Designing an antibody against a MerR family regulator

The surface that this antibody covered had two parts: an arginine-rich stretch of loop and strand, and a neighbouring helical face lined with acidic side chains. It belonged to a MerR family transcriptional regulator from the Terrabacteria group, and the binder was an Fv, a pair of heavy and light variable domains.

Target sequence: MREERRDEPLFMISVVARICDMHPQSIRLYERLGLIRPRYISKRRFFSEADIERLRQIRRLTQEMGVNLAGVEIIFSLLDKIDQLQQELEDVKAEHRRATGAFLLPASPDE

Starting design: VH: EVQLVESGGGLVQPGGSLRLSCAASGYTESLYIMNWVRQAPGKGLEWMGWIGPDGDSIIYADSVKGRFTFSLDTSKSTAYLQMNSLRAEDTAVYYCARQEKFRYLGYWGQGTLVTVSS VL: DIQMTQSPSSLSASVGDRVTITCKASQNIILSLAWYQQKPGKAPKALIYSASIRVSGVPYRFSGSGSGTDFTLTISSLQPEDFATYYCQQGSSPPFTFGQGTKVEIK

The predicted pose of the binder on its target:
Amino acid sequence: MREERRDEPLFMISVVARICDMHPQSIRLYERLGLIRPRYISKRRFFSEADIERLRQIRRLTQEMGVNLAGVEIIFSLLDKIDQLQQELEDVKAEHRRATGAFLLPASPDE
Amino acid sequence: EVQLVESGGGLVQPGGSLRLSCAASGYTESLYIMNWVRQAPGKGLEWMGWIGPDGDSIIYADSVKGRFTFSLDTSKSTAYLQMNSLRAEDTAVYYCARQEKFRYLGYWGQGTLVTVSS
Amino acid sequence: DIQMTQSPSSLSASVGDRVTITCKASQNIILSLAWYQQKPGKAPKALIYSASIRVSGVPYRFSGSGSGTDFTLTISSLQPEDFATYYCQQGSSPPFTFGQGTKVEIK
């Protein structure tokens, strides 16, 4: 089993700029706006795979869908809300299963 | 785990100077956008400004512009607040706080008290 | 500068009560609002960002709502550890500004 982490800071800005087809200055702007958070090691920016995916999302929203950066920020905050609601739903479902499972054990084998 | 620890507070006379430190630690040595916030005794919170992780993107609140200077030493994972020409109204607990995505302050130090008094 | 006005300045409540605190921005800040809890002698602790999103680890009884200029923090069932001062903060544009605070006290 490979234990690769999406959040591991592996890539320098020059590599990321090439991968995402972005100018490094645009990536720096997105950092200043809080749309992305690279890890700093010895004053150098390092990006994870999750960061690269976020940059691709920004590129799609701005280049392909014509969304301005204020709109991108709103969209990302709403995606965070959706993720939070989905996690809360999973927590409620898990709690229901534990309560129901402890009370309603599987019936005898049948069809 | 990200931790912020302020130090350097104390008693100082009006017109004096003081340098505060904010040492950051955690599983990354990164300093993200670091904010300074102060709170006068019995009062609310006052944002004083921020410094970006590269040390170049700095904004000061008008109340401290020209008297206070933010800086970074990334080799020590430490942000600094140099306070000059201190006034009685600068008496406060001073916090450093790391800015998170969507511009909220997710990690705060415990604060260091600065008292400006004759 | 964007001014943030909280209401009420203080309130008294009992354990189990539903508590509602409001925050009004002097300009449209869309969703760029955070809520903080501060206990005496302690640093503020972030509760809510982007008006309604709970910071990781914050109990479900804390919820935020609103957009534009009018925002609300709700504590659905007040607990003993919730007696504190609460602040809103706009993050739309520098200077970041805080509301004056709302002190929640034991009735």

All the structures and outcomes here were computed predictions about the interface, and none was measured. Numbering ran sequentially along each chain, without an antibody numbering scheme. We will call the antibody's residues heavy or light, so any residue without that label is the target's. Each mutant was built on the running best, initially the starting design, and compared with it.

1. The first mutant changed heavy Tyr32 to Asn in CDR-H1, where the tyrosine lay against the target's Arg37. Predicted affinity hardly moved, and the tyrosine stayed. The asparagine only grazed Glu31 and Arg37, and heavy Asp54 lost its salt bridge to Arg45. The contacts did not explain why these losses cost so little.

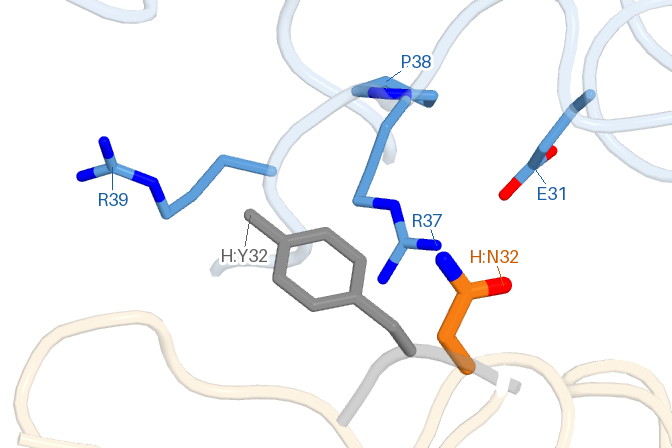
Heavy Tyr32 to Asn, with the old side chain in gray, the new one in orange, and target Glu31, Arg37, Pro38 and Arg39 in blue. Here and below, any dashes link polar atoms that lie close in one sampled model; the text counts only contacts that most of the models share.

2. Next came heavy Gly52 to Tyr, at a CDR-H2 position with no lasting target contact. This mutant ranked higher and became the running best. The new ring merely brushed Glu31, Arg32, Tyr40 and Arg45, but heavy Tyr32 gained a hydrogen bond to Glu31 and packing against Tyr40. Heavy Glu29 reached Arg39, while heavy Ser30 left Tyr40. The benefit may have come from repositioning the neighbouring loop.

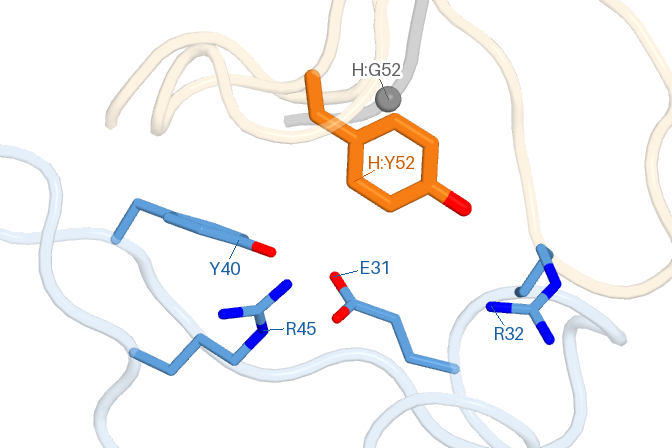
Heavy Gly52 to Tyr, beside target Glu31, Arg32, Tyr40 and Arg45.

3. In CDR-L1, light Ser32 to Leu replaced a side chain hydrogen-bonded to Glu73. The modelled interaction got weaker. Leucine made only glancing contact with that glutamate, and heavy Phe102 stopped packing against it. A small hydroxyl probably suited the carboxylate better than a bulky hydrocarbon did.

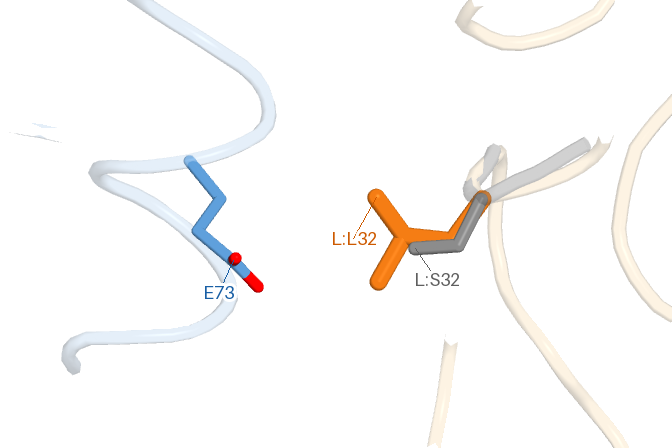
Light Ser32 to Leu, beside target Glu73.

4. Light Tyr49 to Asp altered a framework residue that hydrogen-bonded to Asp80. Predicted affinity fell. The new aspartate found no steady partner, and heavy Asp54 lost its bridge to Arg45. A short acid presumably could not stand in for a long hydrogen-bond donor facing another acid.

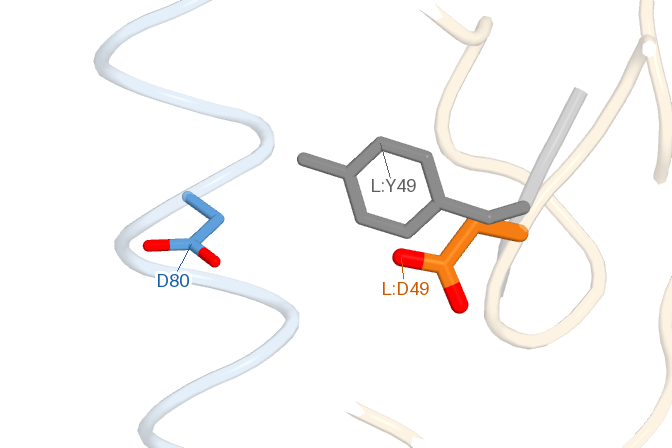
Light Tyr49 to Asp, with target Asp80.

5. Light Ile53 to Gly removed a CDR-L2 side chain resting on Ser77, Asp80 and Lys81. The mutant ranked lower. Glycine scarcely reached Lys81 and Gln84. Although heavy Phe102 gained packing on Asp80 and light Tyr49 a hydrogen bond to Gln84, lost local packing and a looser backbone probably mattered more.

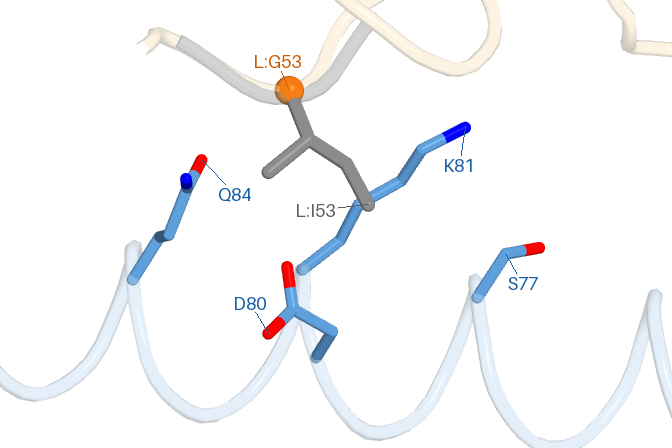
Light Ile53 to Gly, with target Ser77, Asp80, Lys81 and Gln84.

6. Back in CDR-H1, heavy Ser30 to Asp changed a residue that by then had no consistent contact. Predicted affinity rose, and the substitution was carried forward. The aspartate formed a salt bridge with Arg37, a charge pairing that apparently outweighed the loss of heavy Glu29's contact with Arg39.

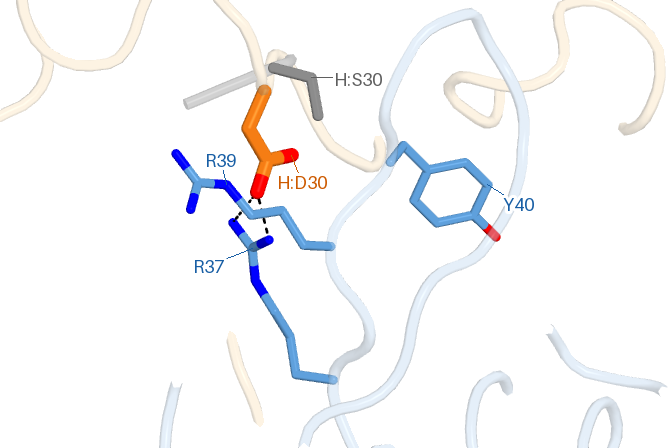
Heavy Ser30 to Asp, near target Arg37, Arg39 and Tyr40.

7. Heavy Phe102 to Arg replaced a CDR-H3 ring packed against Glu73, Phe76 and Ser77. The ranking was essentially unchanged, so phenylalanine remained. Arginine skimmed those residues along with Gly34, Leu35 and Asp80. Light Ile30 picked up Ala70, while light Ile53 lost Ser77. Attraction to the nearby acids may have offset the poorer packing.

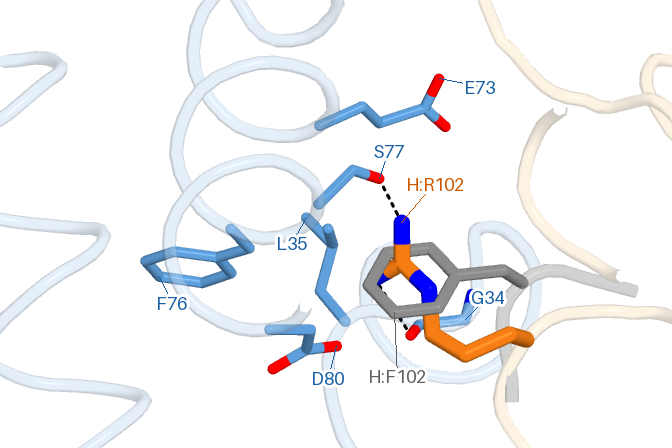
Heavy Phe102 to Arg, among target Gly34, Leu35, Glu73, Phe76, Ser77 and Asp80.

8. Heavy Tyr32 to Asn came up again, now with the tyrosine hydrogen-bonded to Glu31 and packed against Glu31, Arg37 and Tyr40. Predicted affinity held about level, and the running best stood. Asparagine hydrogen-bonded to the Pro38 backbone and still touched Tyr40, while heavy Glu100 replaced heavy Asp30 as Arg37's salt-bridge partner. One polar network seemed to substitute for another.

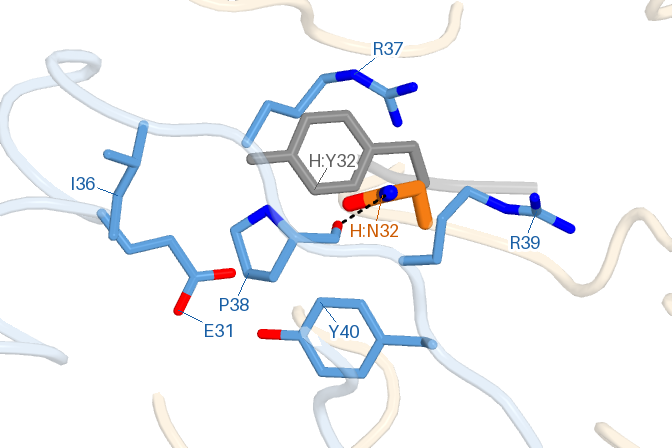
Heavy Tyr32 to Asn, with target Glu31 and Ile36 through Tyr40.

9. Heavy Arg98 to Ser removed a positive charge in CDR-H3 that sat close to the likewise positive Arg37. It was predicted to diminish binding. Serine made no stable contact, and heavy Asp30 lost its salt bridge, although it and heavy Leu31 gained backbone hydrogen bonds to Arg37, and heavy Tyr52 settled against Glu31. Despite the apparent repulsion, the antibody's arginine may have helped organize these loops.

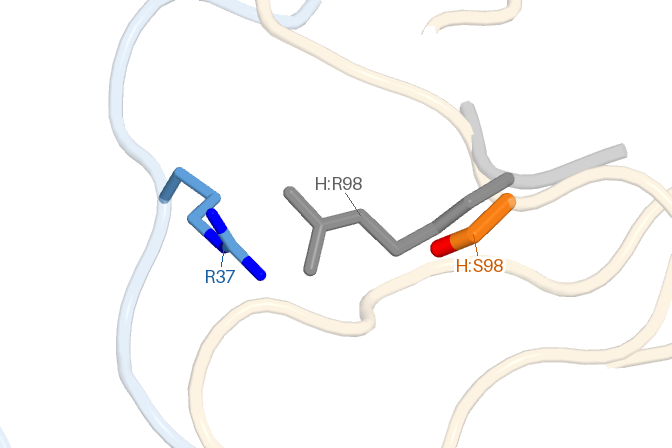
Heavy Arg98 to Ser, beside target Arg37.

10. Light Ile53 to Pro revisited the side chain lying on Ser77, Asp80 and Lys81. The modelled interaction got stronger, making this the running best. Proline kept the packing on Asp80 and Lys81, and light Ser52 now also packed against Lys81. Unlike glycine, proline plausibly stiffened the loop while still offering a contact surface. Elsewhere, heavy Thr74 lost touch with Lys43.

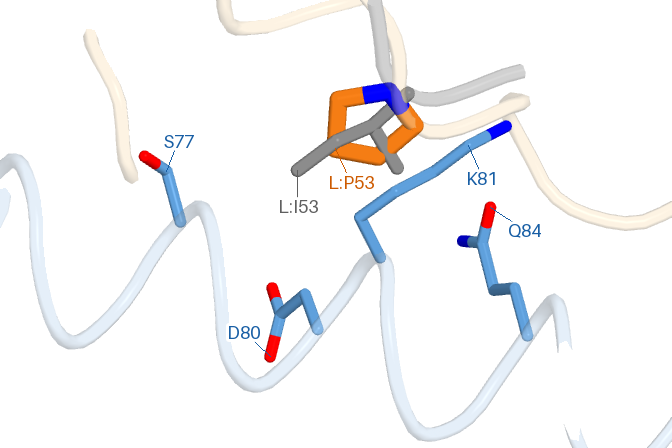
Light Ile53 to Pro, with target Ser77, Asp80, Lys81 and Gln84.

11. Heavy Tyr32 to Ile put a branched hydrocarbon where the tyrosine bonded to Glu31 and leaned on Arg37 and Tyr40. Predicted affinity decreased sharply. Isoleucine held no steady contact, probably because it had neither tyrosine's reach nor asparagine's ability to find another hydrogen bond.

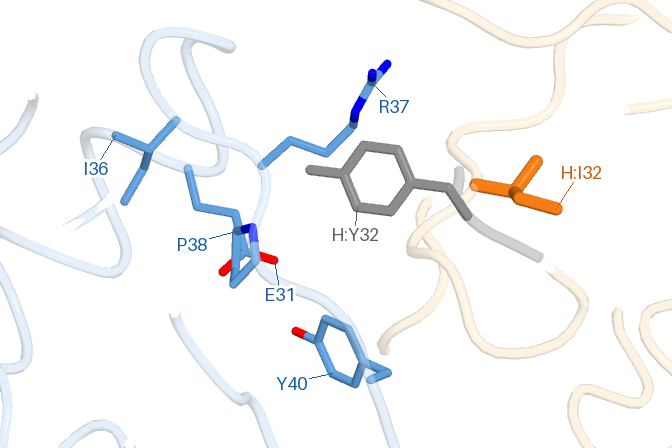
Heavy Tyr32 to Ile, near target Glu31, Arg37, Pro38 and Tyr40.

12. Heavy Asp30 to Leu exchanged the acid that bridged to Arg37 and rested on Arg39 for a nonpolar residue of similar shape. The mutant ranked far lower. It could not be placed reliably on the target, so its contacts were unknown, though the missing charge was a plausible cause.

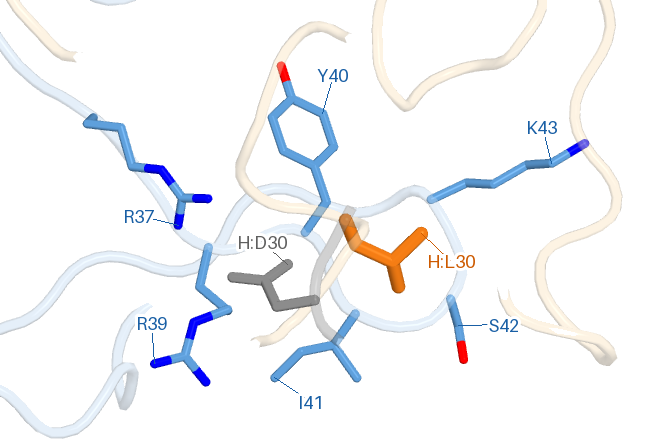
Heavy Asp30 to Leu, overlaid on the earlier design's pose, with target Arg37 and Arg39 through Lys43.

13. Heavy Tyr32 to Phe kept the ring that lay against Glu31, Arg37 and Tyr40, removing only the hydroxyl available to bond with Glu31. The modelled interaction became much weaker. The antibody shifted on the target, leaving phenylalanine without a lasting partner. A ring alone apparently could not satisfy this polar site.

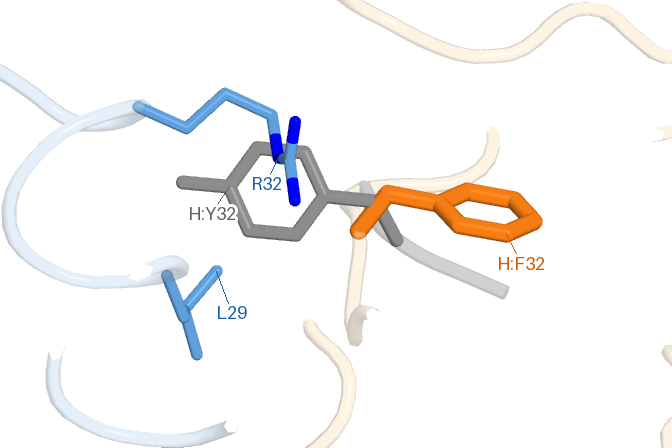
Heavy Tyr32 to Phe, with the old binder overlaid on the new pose, near target Leu29 and Arg32.

14. Heavy Tyr52 to Leu replaced a ring that only brushed Glu31, Arg32 and Tyr40. Predicted affinity fell steeply, and no dependable pose emerged. Such light contacts did not explain the drop, but the tyrosine may have supported the surrounding loops in a way that neither glycine nor leucine could.

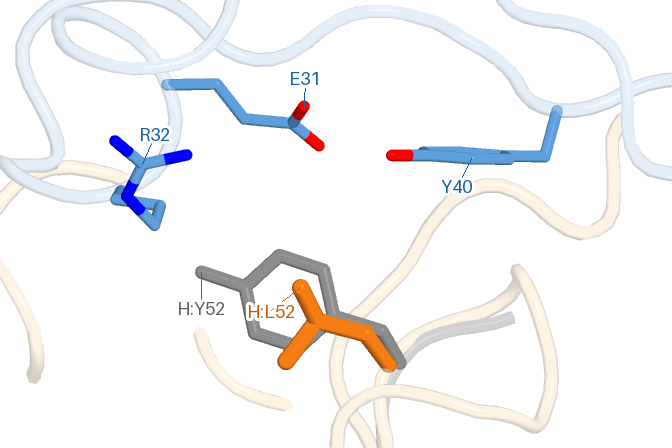
Heavy Tyr52 to Leu, overlaid on the earlier design's pose, with target Glu31, Arg32 and Tyr40.

15. Heavy Tyr32 to Ser put a short hydroxyl side chain in place of the long one spanning Glu31, Arg37 and Tyr40. This one ranked lower. Serine packed only against Arg37, which gained a salt bridge from heavy Glu100. Its polarity may have made it less disruptive than isoleucine or phenylalanine, but it reproduced neither tyrosine's hydrogen bond nor asparagine's.

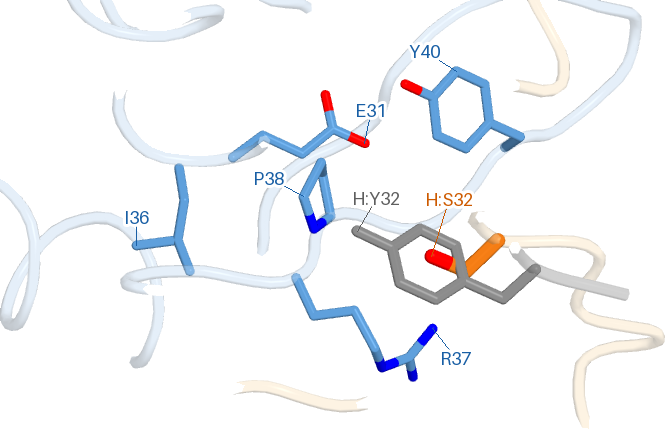
Heavy Tyr32 to Ser, near target Glu31, Arg37, Pro38 and Tyr40.

16. Heavy Pro53 to Leu changed a CDR-H2 residue that sat against Tyr40. The substitution was predicted to diminish binding greatly. Leucine still touched Tyr40, and heavy Glu100 gained a bridge to Arg37. However, heavy Lys101 left Arg37, heavy Phe102 lost a backbone-to-backbone hydrogen bond with Gly34, and light Leu31 moved from Ile74 to Leu78. Proline's rigidity may have helped keep the wider interface aligned.

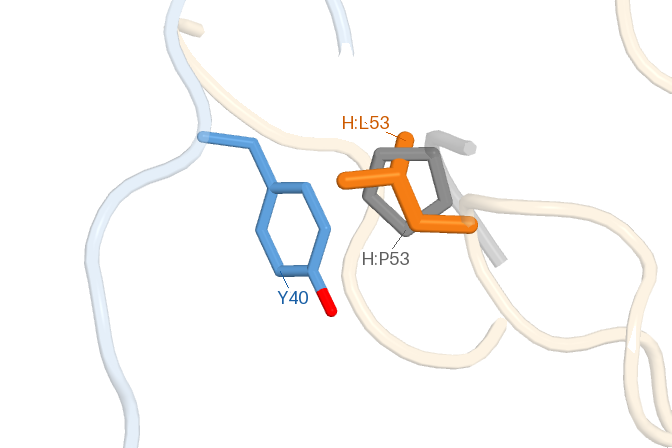
Heavy Pro53 to Leu, beside target Tyr40.

The best design overall was mutant 10, which combined heavy Gly52 to Tyr, heavy Ser30 to Asp and light Ile53 to Pro. It ranked far higher than the starting design, and its interface was predicted with confidence.

Final design: VH: EVQLVESGGGLVQPGGSLRLSCAASGYTEDLYIMNWVRQAPGKGLEWMGWIYPDGDSIIYADSVKGRFTFSLDTSKSTAYLQMNSLRAEDTAVYYCARQEKFRYLGYWGQGTLVTVSS VL: DIQMTQSPSSLSASVGDRVTITCKASQNIILSLAWYQQKPGKAPKALIYSASPRVSGVPYRFSGSGSGTDFTLTISSLQPEDFATYYCQQGSSPPFTFGQGTKVEIK

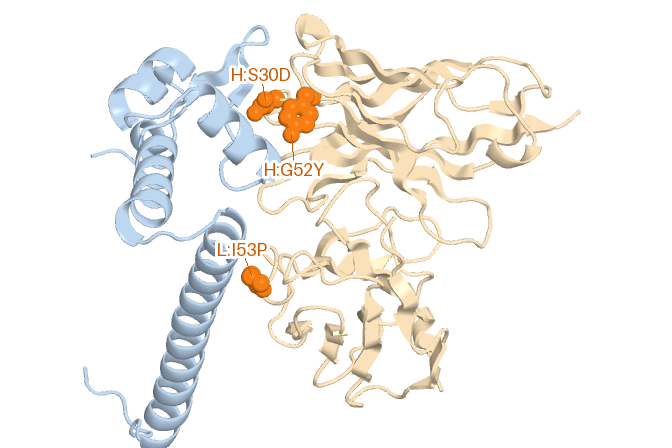
The whole final complex, with the target in pale blue, the binder in pale orange, and side chains that differ from the start as orange spheres.

So what did this target want from a binder? Around its basic loop and strand, the predictions favored an acid at heavy 30 for Arg37 and a hydrogen-bonding side chain at heavy 32. Tyrosine filled that role, and asparagine roughly matched it in earlier backgrounds. They also favored heavy Tyr52, heavy Pro53 and heavy Arg98, probably as supports for loop shape. Heavy Asp54, never substituted, paired with Arg45.

Along the helical face, the predictions favored hydrogen-bond donors at light 32 and light 49, facing Glu73 and Asp80, and a compact, rigid proline at light 53. Heavy 102 accepted phenylalanine or arginine. Salt bridges from heavy Arg103 to Glu73 and from light Arg54 to Glu88 extended the charge matching, though neither was tested.

The changes to avoid, by these predictions, were nonpolar side chains at heavy 30, heavy 32 or light 32, an acid facing Asp80, glycine at light 53, and leucine at heavy 52 or 53. Even a residue with faint contacts, or a like charge nearby, could be worth keeping.